Redesigning a nanobody against a flavohemoprotein globin domain

The target is the globin domain of the flavohemoprotein from Oceanobacillus iheyensis.

Target sequence: VLLDKKTTEIIKATVPVLKEHGEAITKHFYKILLENNPELKNVFNQTNQRKGAQSKALANTVYAAAANIEKLEEILPHVKQIAHKHVSLNIKPEQYPIVGKYLLIAIKEVLGDAATDEIIEAWEKAYFVIADIFISVEK

Starting nanobody, numbered sequentially along the chain: QLQLVESGGGLVQAGGSLRLSCTASGSTGAMGWFRQGPGKEREFVAVIYWYLGSTYYVDSVKGRFTISRDNAKNTLYLQMNSLKSEDTAVYYCAAESLLSEDFYYWGKGTRVTVSS

Backbone model:
Amino acid sequence: VLLDKKTTEIIKATVPVLKEHGEAITKHFYKILLENNPELKNVFNQTNQRKGAQSKALANTVYAAAANIEKLEEILPHVKQIAHKHVSLNIKPEQYPIVGKYLLIAIKEVLGDAATDEIIEAWEKAYFVIADIFISVEK
Amino acid sequence: QLQLVESGGGLVQAGGSLRLSCTASGSTGAMGWFRQGPGKEREFVAVIYWYLGSTYYVDSVKGRFTISRDNAKNTLYLQMNSLKSEDTAVYYCAAESLLSEDFYYWGKGTRVTVSS
């Protein structure tokens, strides 16, 4: 079991709030990621058509994995299909910690006081599951 | 705070093999190996993720190195085969941490020397 019971319960309890704010979180994430890591602009902004779809696919992958964290193997083909569209970004493995950090910052800044340290730590663990899925489809 | 202890480094002839180990004081979702050769910057070697066991390798070691993990022992391994002189480096175990400033917790390193 990848995640303990407490972590899983926190993730499941917070998924509805993150989904409600999902577009704001994703928009803020890309803004602060690219402001602080301009070298990634070539990865995330190479085509106008893919920019919007890439943001939505990433968010959908995170929410699908999080909503079903206890039964992840049952939905894994669907999650991998969404992640496969995102793999075309050519994100290197050493860049996943950077992406993860700014995603967590975006969640914290959009949710404000509702994003306790306990919630953010739980979502760090969920992010590692998501990164695992992304890397698994790159091959 | 996560602690990492590497072992298994040593002197080996080109074409030979070594297996590095890294014992971790706890678990994280991703662990890997970096190396720093003489006069060079530290470079990524390999990473393994915990849930699916996904791995990724720098091109120069693909097919020769295998990263693996023993969940029961919280131990990370790097099996290095067909070693070349350019693999000579200090090898560092690393655990990803998105909450830290440096993104990683680092071990102290274990030295690998490949002689001709």
């Amino acid at each position: 079991v990848l995640l303990d019971k407490k972590t899983t319960e926190i993730i499941k309890a917070t998924v509805p709030v993150l989904k409600e704010h999902g577009e704001a979180i994703t928009k803020h994430f890309y803004k602060i990621l690219l402001e602080n890591n301009p070298e990634l602009k070539n990865v995330f902004n190479q085509t106008n058509q893919r920019k919007g779809a890439q943001s939505k696919a990433l968010a959908n992958t995170v929410y699908a994995a999080a909503a079903n964290i206890e039964k992840l193997e049952e939905i894994l083909p669907h999650v991998k299909q969404i992640a496969h569209k995102h793999v075309s970004l050519n994100i290197k493995p050493e860049q996943y910690p950077i992406v993860g950090k700014y995603l967590l910052i975006a969640i914290k800044e959009v949710l404000g006081d509702a994003a306790t340290d306990e919630i953010i730590e739980a979502w760090e663990k969920a992010y590692f599951v998501i990164a695992d899925i992304f890397i698994s489809v790159e091959k | 705070q996560l602690q990492l202890v590497e072992s298994g480094g040593g002197l080996v002839q080109a074409g030979g093999s070594l297996r590095l180990s890294c014992t971790a004081s706890g678990s994280t979702g991703a662990m890997g190996w970096f190396r720093q050769g003489p006069g060079k910057e530290r470079e990524f070697v390999a990473v393994i993720y915990w849930y699916l066991g996904s791995t990724y390798y720098v091109d120069s070691v693909k097919g020769r190195f295998t990263i693996s993990r023993d969940n029961a022992k919280n131990t990370l391994y790097l099996q290095m085969n067909s070693l070349k002189s350019e693999d000579t480096a200090v090898y560092y175990c690393a655990a990803e941490s998105l909450l830290s400033e440096d993104f990683y917790y680092w071990g102290k390193g274990t030295r690998v020397t490949v002689s001709s």

Every structure and binding effect described here is predicted by computation, not measured.

What happens with the binder swaps A30→V and L52→I? In the starting design, our first reference, A30 rests on target F128, while L52 lies against target D132 and I133 and hydrogen-bonds to D132 through its backbone.

Result: A large predicted loss, with no reliable bound structure. Branching near the backbone may crowd position 52, but neither swap is tested alone.

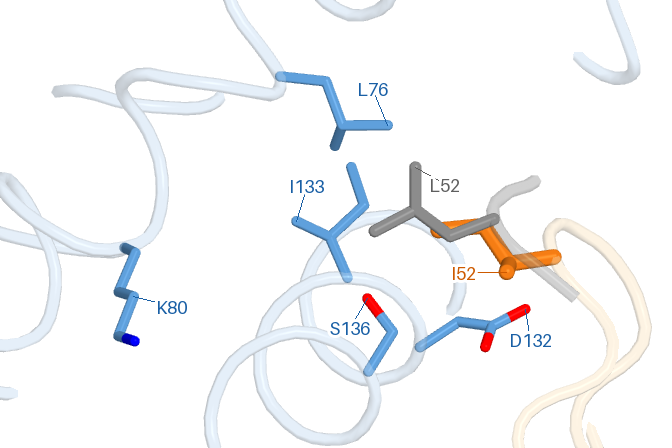
L52→I near target D132 and I133, with the old side chain gray, the new one orange and target residues blue. Throughout, dashed lines are the polar contacts of just the one model drawn; a bond that most other predictions lack is treated as absent in the text.

What about A30→P with S100→A? A30 meets target F128, and S100 only grazes target K101.

Result: The modelled interface improves slightly, making this variant the reference. Both positions keep their partners, while binder L99 leaves target E124. Proline may stiffen its loop, though the contacts show no clear cause.

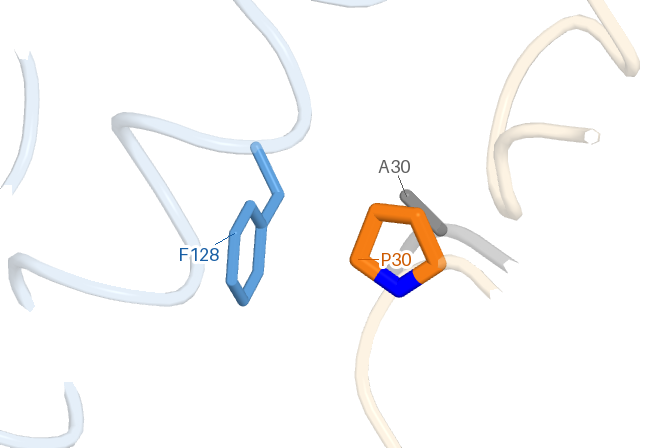
A30→P beside target F128.

How do Y51→F, E96→F and L98→F fare together? Y51 touches target L2, V129 and D132, E96 touches target F128, and L98 nestles among target P97, L104, Y127 and their neighbors.

Result: The score is essentially unchanged, and the reference stays. F96 reaches target P97, K101 and E124 as well, F51 adds target I133, and F98 shifts toward target I105 and I120. Gains and losses may cancel.

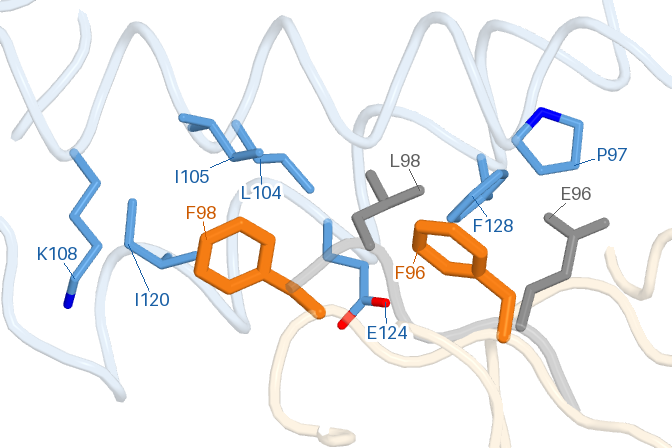
L98→F and E96→F near target P97, L104 and F128, with the old binder overlaid on the new pose.

What do S97→H and L98→Q do? S97 brushes target E124, and L98 occupies the largely nonpolar patch around target L104 and Y127.

Result: The variant is far inferior by the score and has no dependable pose. Polar glutamine may suit that patch poorly, or histidine may be too bulky.

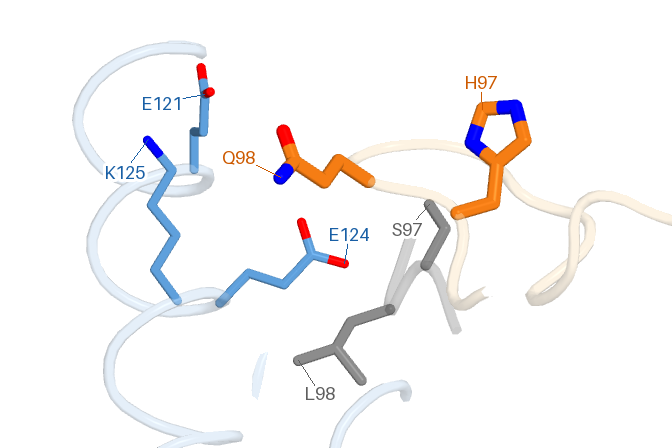
L98→Q and S97→H near target E121, E124 and K125, with the old binder overlaid on the new pose.

What comes of F103→G? The binder's ring lies against target P97, I98 and K101.

Result: A large predicted gain, and a new reference. G103 hardly reaches target P97, but binder F44 and Y104 now engage target E94, and binder A100 makes a backbone hydrogen bond to target K101. Removing the ring probably lets the surrounding residues settle closer.

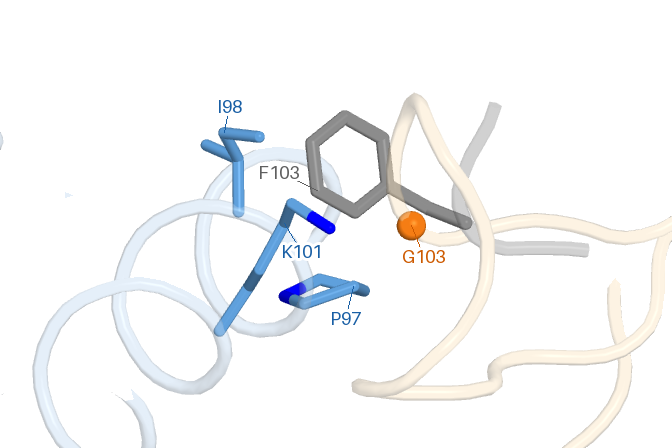
F103→G beside target P97, I98 and K101.

How about Y49→H with T55→E? Y49 covers target F128, A131, D132 and I135, while T55 skims target I135 and K139.

Result: The modelled interaction gets weaker. H49 trades packing against target F128 for a hydrogen bond to its backbone, E55 finds no lasting partner, and binder K62 approaches target K139. Reduced packing and repulsion between those lysines could both contribute.

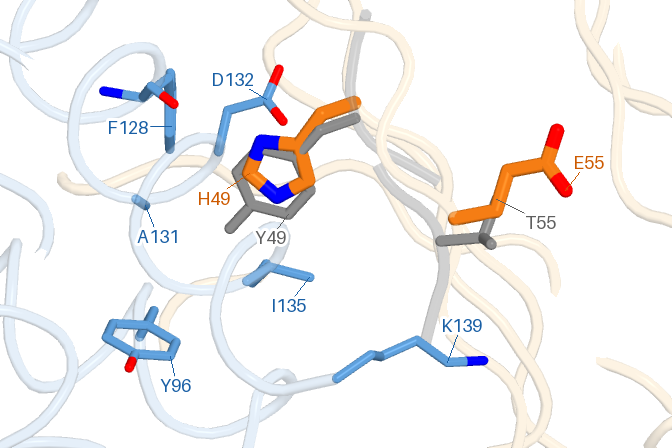
Y49→H and T55→E near target F128, I135 and K139.

What does G29→Y change? This glycine has no consistent contact with the target.

Result: The modelled interface deteriorates sharply. Y29 merely grazes target E124 and F128. New contacts form elsewhere, but binder Y49 loses target F128 and binder A100 loses its bond to target K101. The loop may need glycine's small size or flexibility.

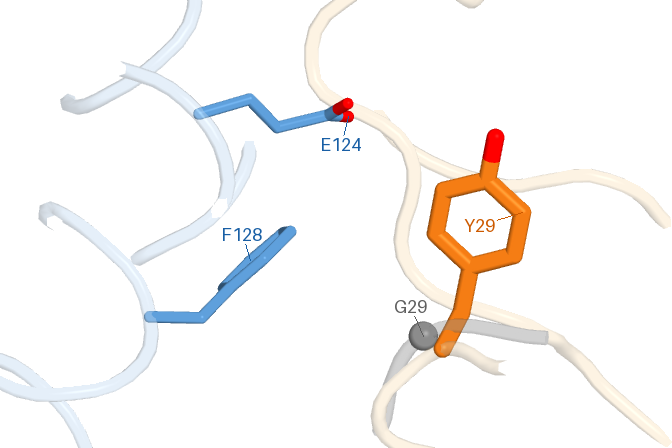
G29→Y near target E124 and F128.

What follows from L52→H, S54→L and T55→Y? L52 and S54 both hydrogen-bond to target D132 and lean on its helix, while T55 lightly touches target I135 and K139.

Result: The predicted loss is large, and no convincing complex emerges. Leucine cannot replace serine's side-chain hydrogen bond, one plausible cause among the three swaps.

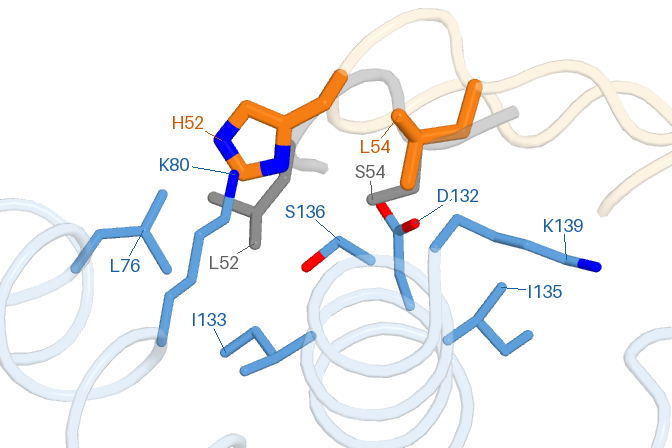
L52→H and S54→L around target D132, I133 and I135.

What is the effect of Y49→V alone? The tyrosine spans target F128, A131, D132 and I135.

Result: By the score, this variant is far inferior, and its placement is uncertain. Valine is probably too short to cover that stretch of helix.

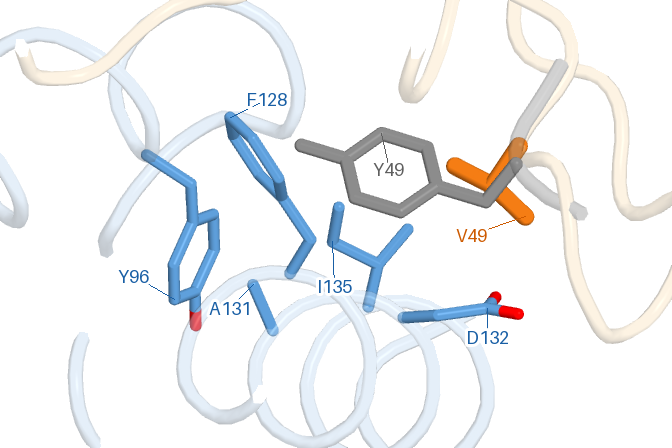
Y49→V facing target F128, A131, D132 and I135.

Where do P30→V, E96→F and A100→S lead? P30 touches target F128, E96 touches target P97 and F128, and A100's backbone bonds to target K101.

Result: The modelled interaction gets slightly stronger, and all three swaps enter the reference. V30 adds target P97, F96 adds target K101 and E124, and S100 keeps the backbone bond. Binder Y49 gains a bond to the backbone of target P93. Better nonpolar coverage may explain the gain, though no swap is isolated.

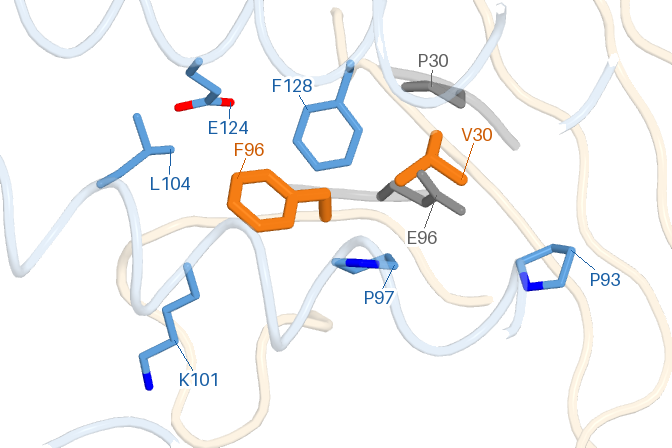
E96→F and P30→V near target P97, K101 and F128.

What happens with G29→M, V30→F and Y104→I? G29 brushes target F128, and V30 meets target P97 and F128. Y104 rests on target P97 and hydrogen-bonds to the backbone of target E94.

Result: A large predicted loss, without a trustworthy pose. Isoleucine lacks tyrosine's hydroxyl, and the two larger side chains may crowd their loop.

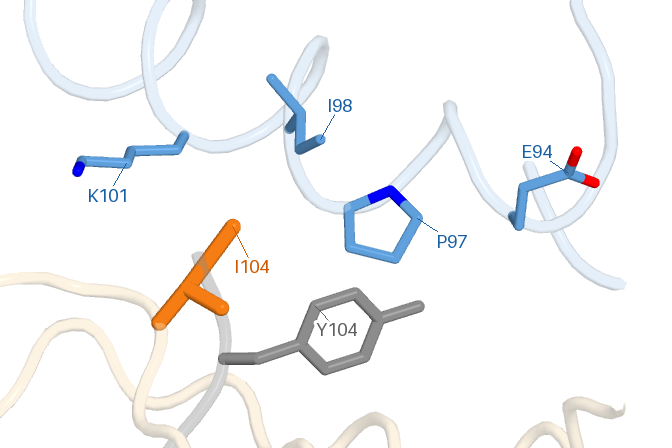
Y104→I beside target E94 and P97.

How do Y49→F, L52→A and Y104→V fare? Y49 and Y104 bond to the target backbone at P93 and E94 respectively, and L52 sits against target D132 and I133.

Result: The variant is far inferior by the score, with no reliable docking. It gives up both hydroxyls and some nonpolar bulk, any of which might matter.

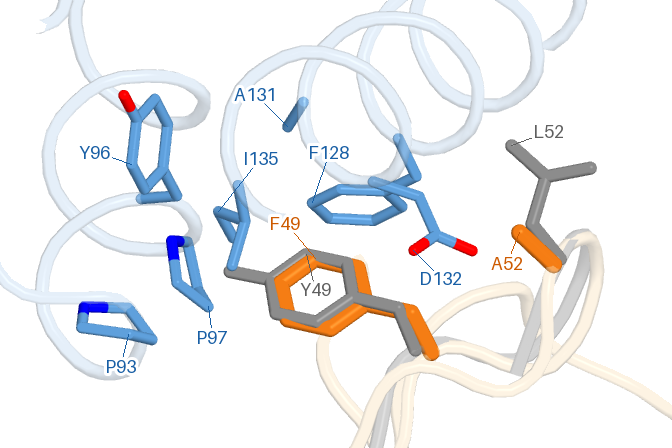
Y49→F and L52→A near target P93, D132 and I135.

What about Y51→F, L98→F and S100→D? Y51 contacts target F128, V129 and D132, L98 meets target K101 and L104, and S100's backbone bonds to target K101.

Result: The predicted loss is large, leaving the bound arrangement unclear. Both phenylalanines appear in an earlier neutral variant, so the aspartate or the changed surroundings may be responsible.

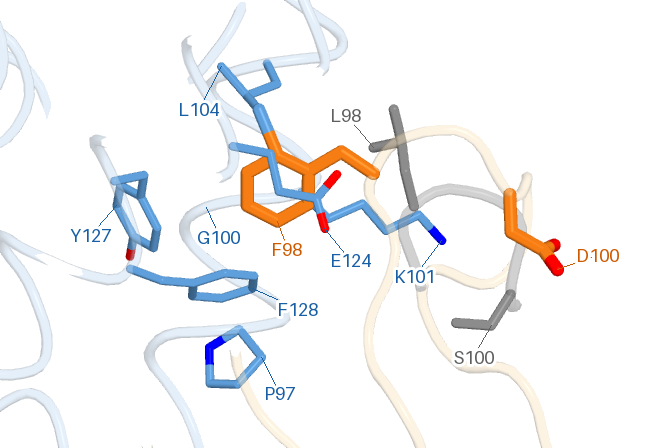
L98→F and S100→D near target K101, L104 and E124.

What does S54→N do? The serine touches target I135 and hydrogen-bonds to target D132 through both backbone and side chain.

Result: The modelled interaction gets much weaker. N54 still bonds to target D132, and binder Y56 joins in, but position 54's backbone-mediated bonds disappear. Asparagine is probably too long to preserve serine's close fit.

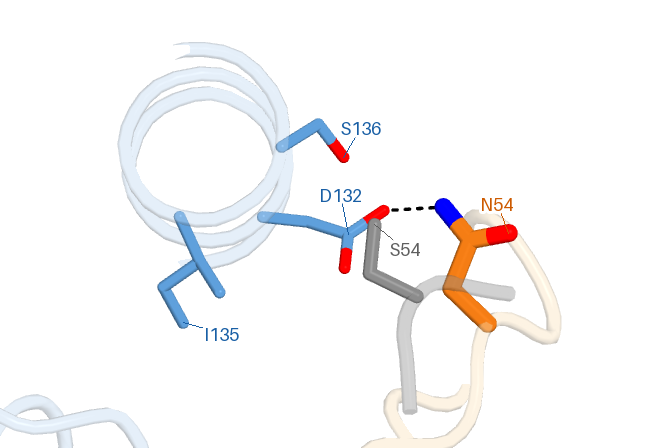
S54→N beside target D132, I135 and S136.

How does V30→F combine with Y51→F? V30 lies on target P97 and F128, and Y51 on target F128 and V129, with a backbone bond to target D132.

Result: The modelled interface deteriorates greatly. F30 keeps the same partners, while F51 leaves target F128 and reaches target L2, L76 and I133. Binder G53 loses its bond to target D132, and binder L98 leaves target L104. The swaps may shift the binder out of its seat.

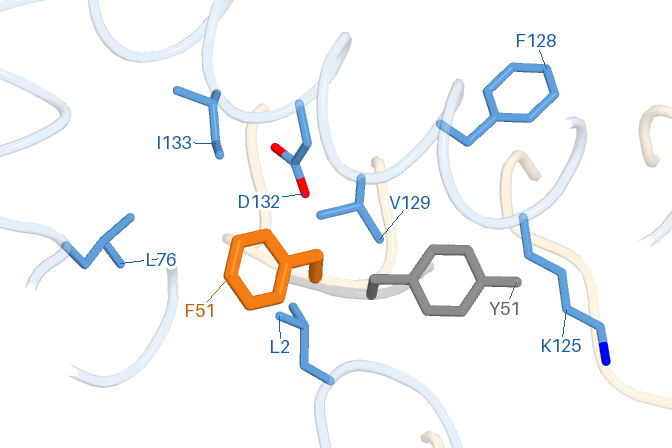
Y51→F among target L2, L76, V129 and I133.

What comes of Y49→W, S100→Q and D102→I? Y49 bridges target P93 and the helix around target A131, S100 bonds to target K101, and D102 skims target I98 and K101.

Result: A large predicted loss, with no credible bound model. Tryptophan may overfill the tyrosine's space, though the other swaps could contribute.

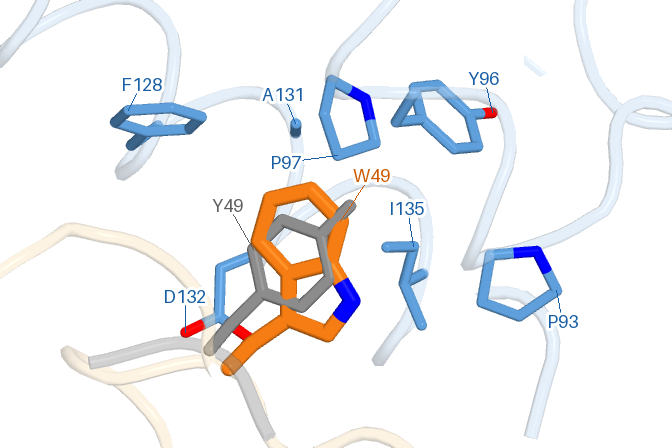
Y49→W near target P93, F128 and I135.

The best design carries A30→V, E96→F and F103→G relative to the start. It is far superior to the start by the score, and its interface is predicted with moderate confidence.

Final sequence: QLQLVESGGGLVQAGGSLRLSCTASGSTGVMGWFRQGPGKEREFVAVIYWYLGSTYYVDSVKGRFTISRDNAKNTLYLQMNSLKSEDTAVYYCAAFSLLSEDGYYWGKGTRVTVSS

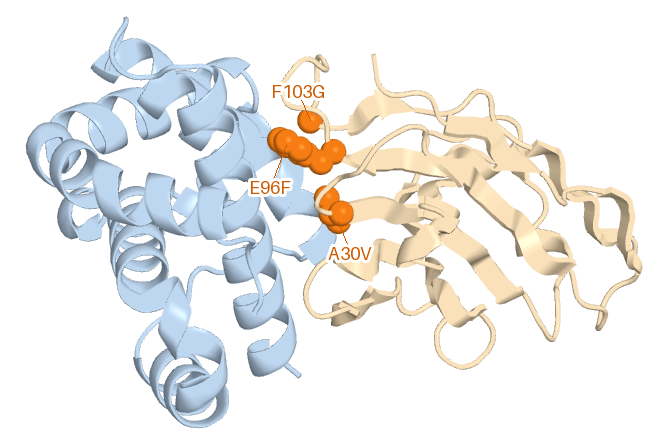
The final complex, with the target pale blue, the binder pale orange and side chains that differ from the start as orange spheres.

The predictions favor a binder that grips target D132 with backbone hydrogen bonds from positions 51 to 54, keeping a small serine at 54. They favor tyrosine at binder position 49, where it both covers the target helix and bonds to target P93. Binder Y51, L52, L98 and Y104 also carry the interface, although their swaps are only tested in combinations.

Around target P97 and F128, the favored design places nonpolar valine at 30 and phenylalanine at 96, on the evidence of a slight, shared gain. The clearest predicted gain comes from replacing the ring at binder position 103 with glycine. The predictions argue against bulk at binder positions 29 and 54, against replacing Y49 and, less certainly, against phenylalanine at 30.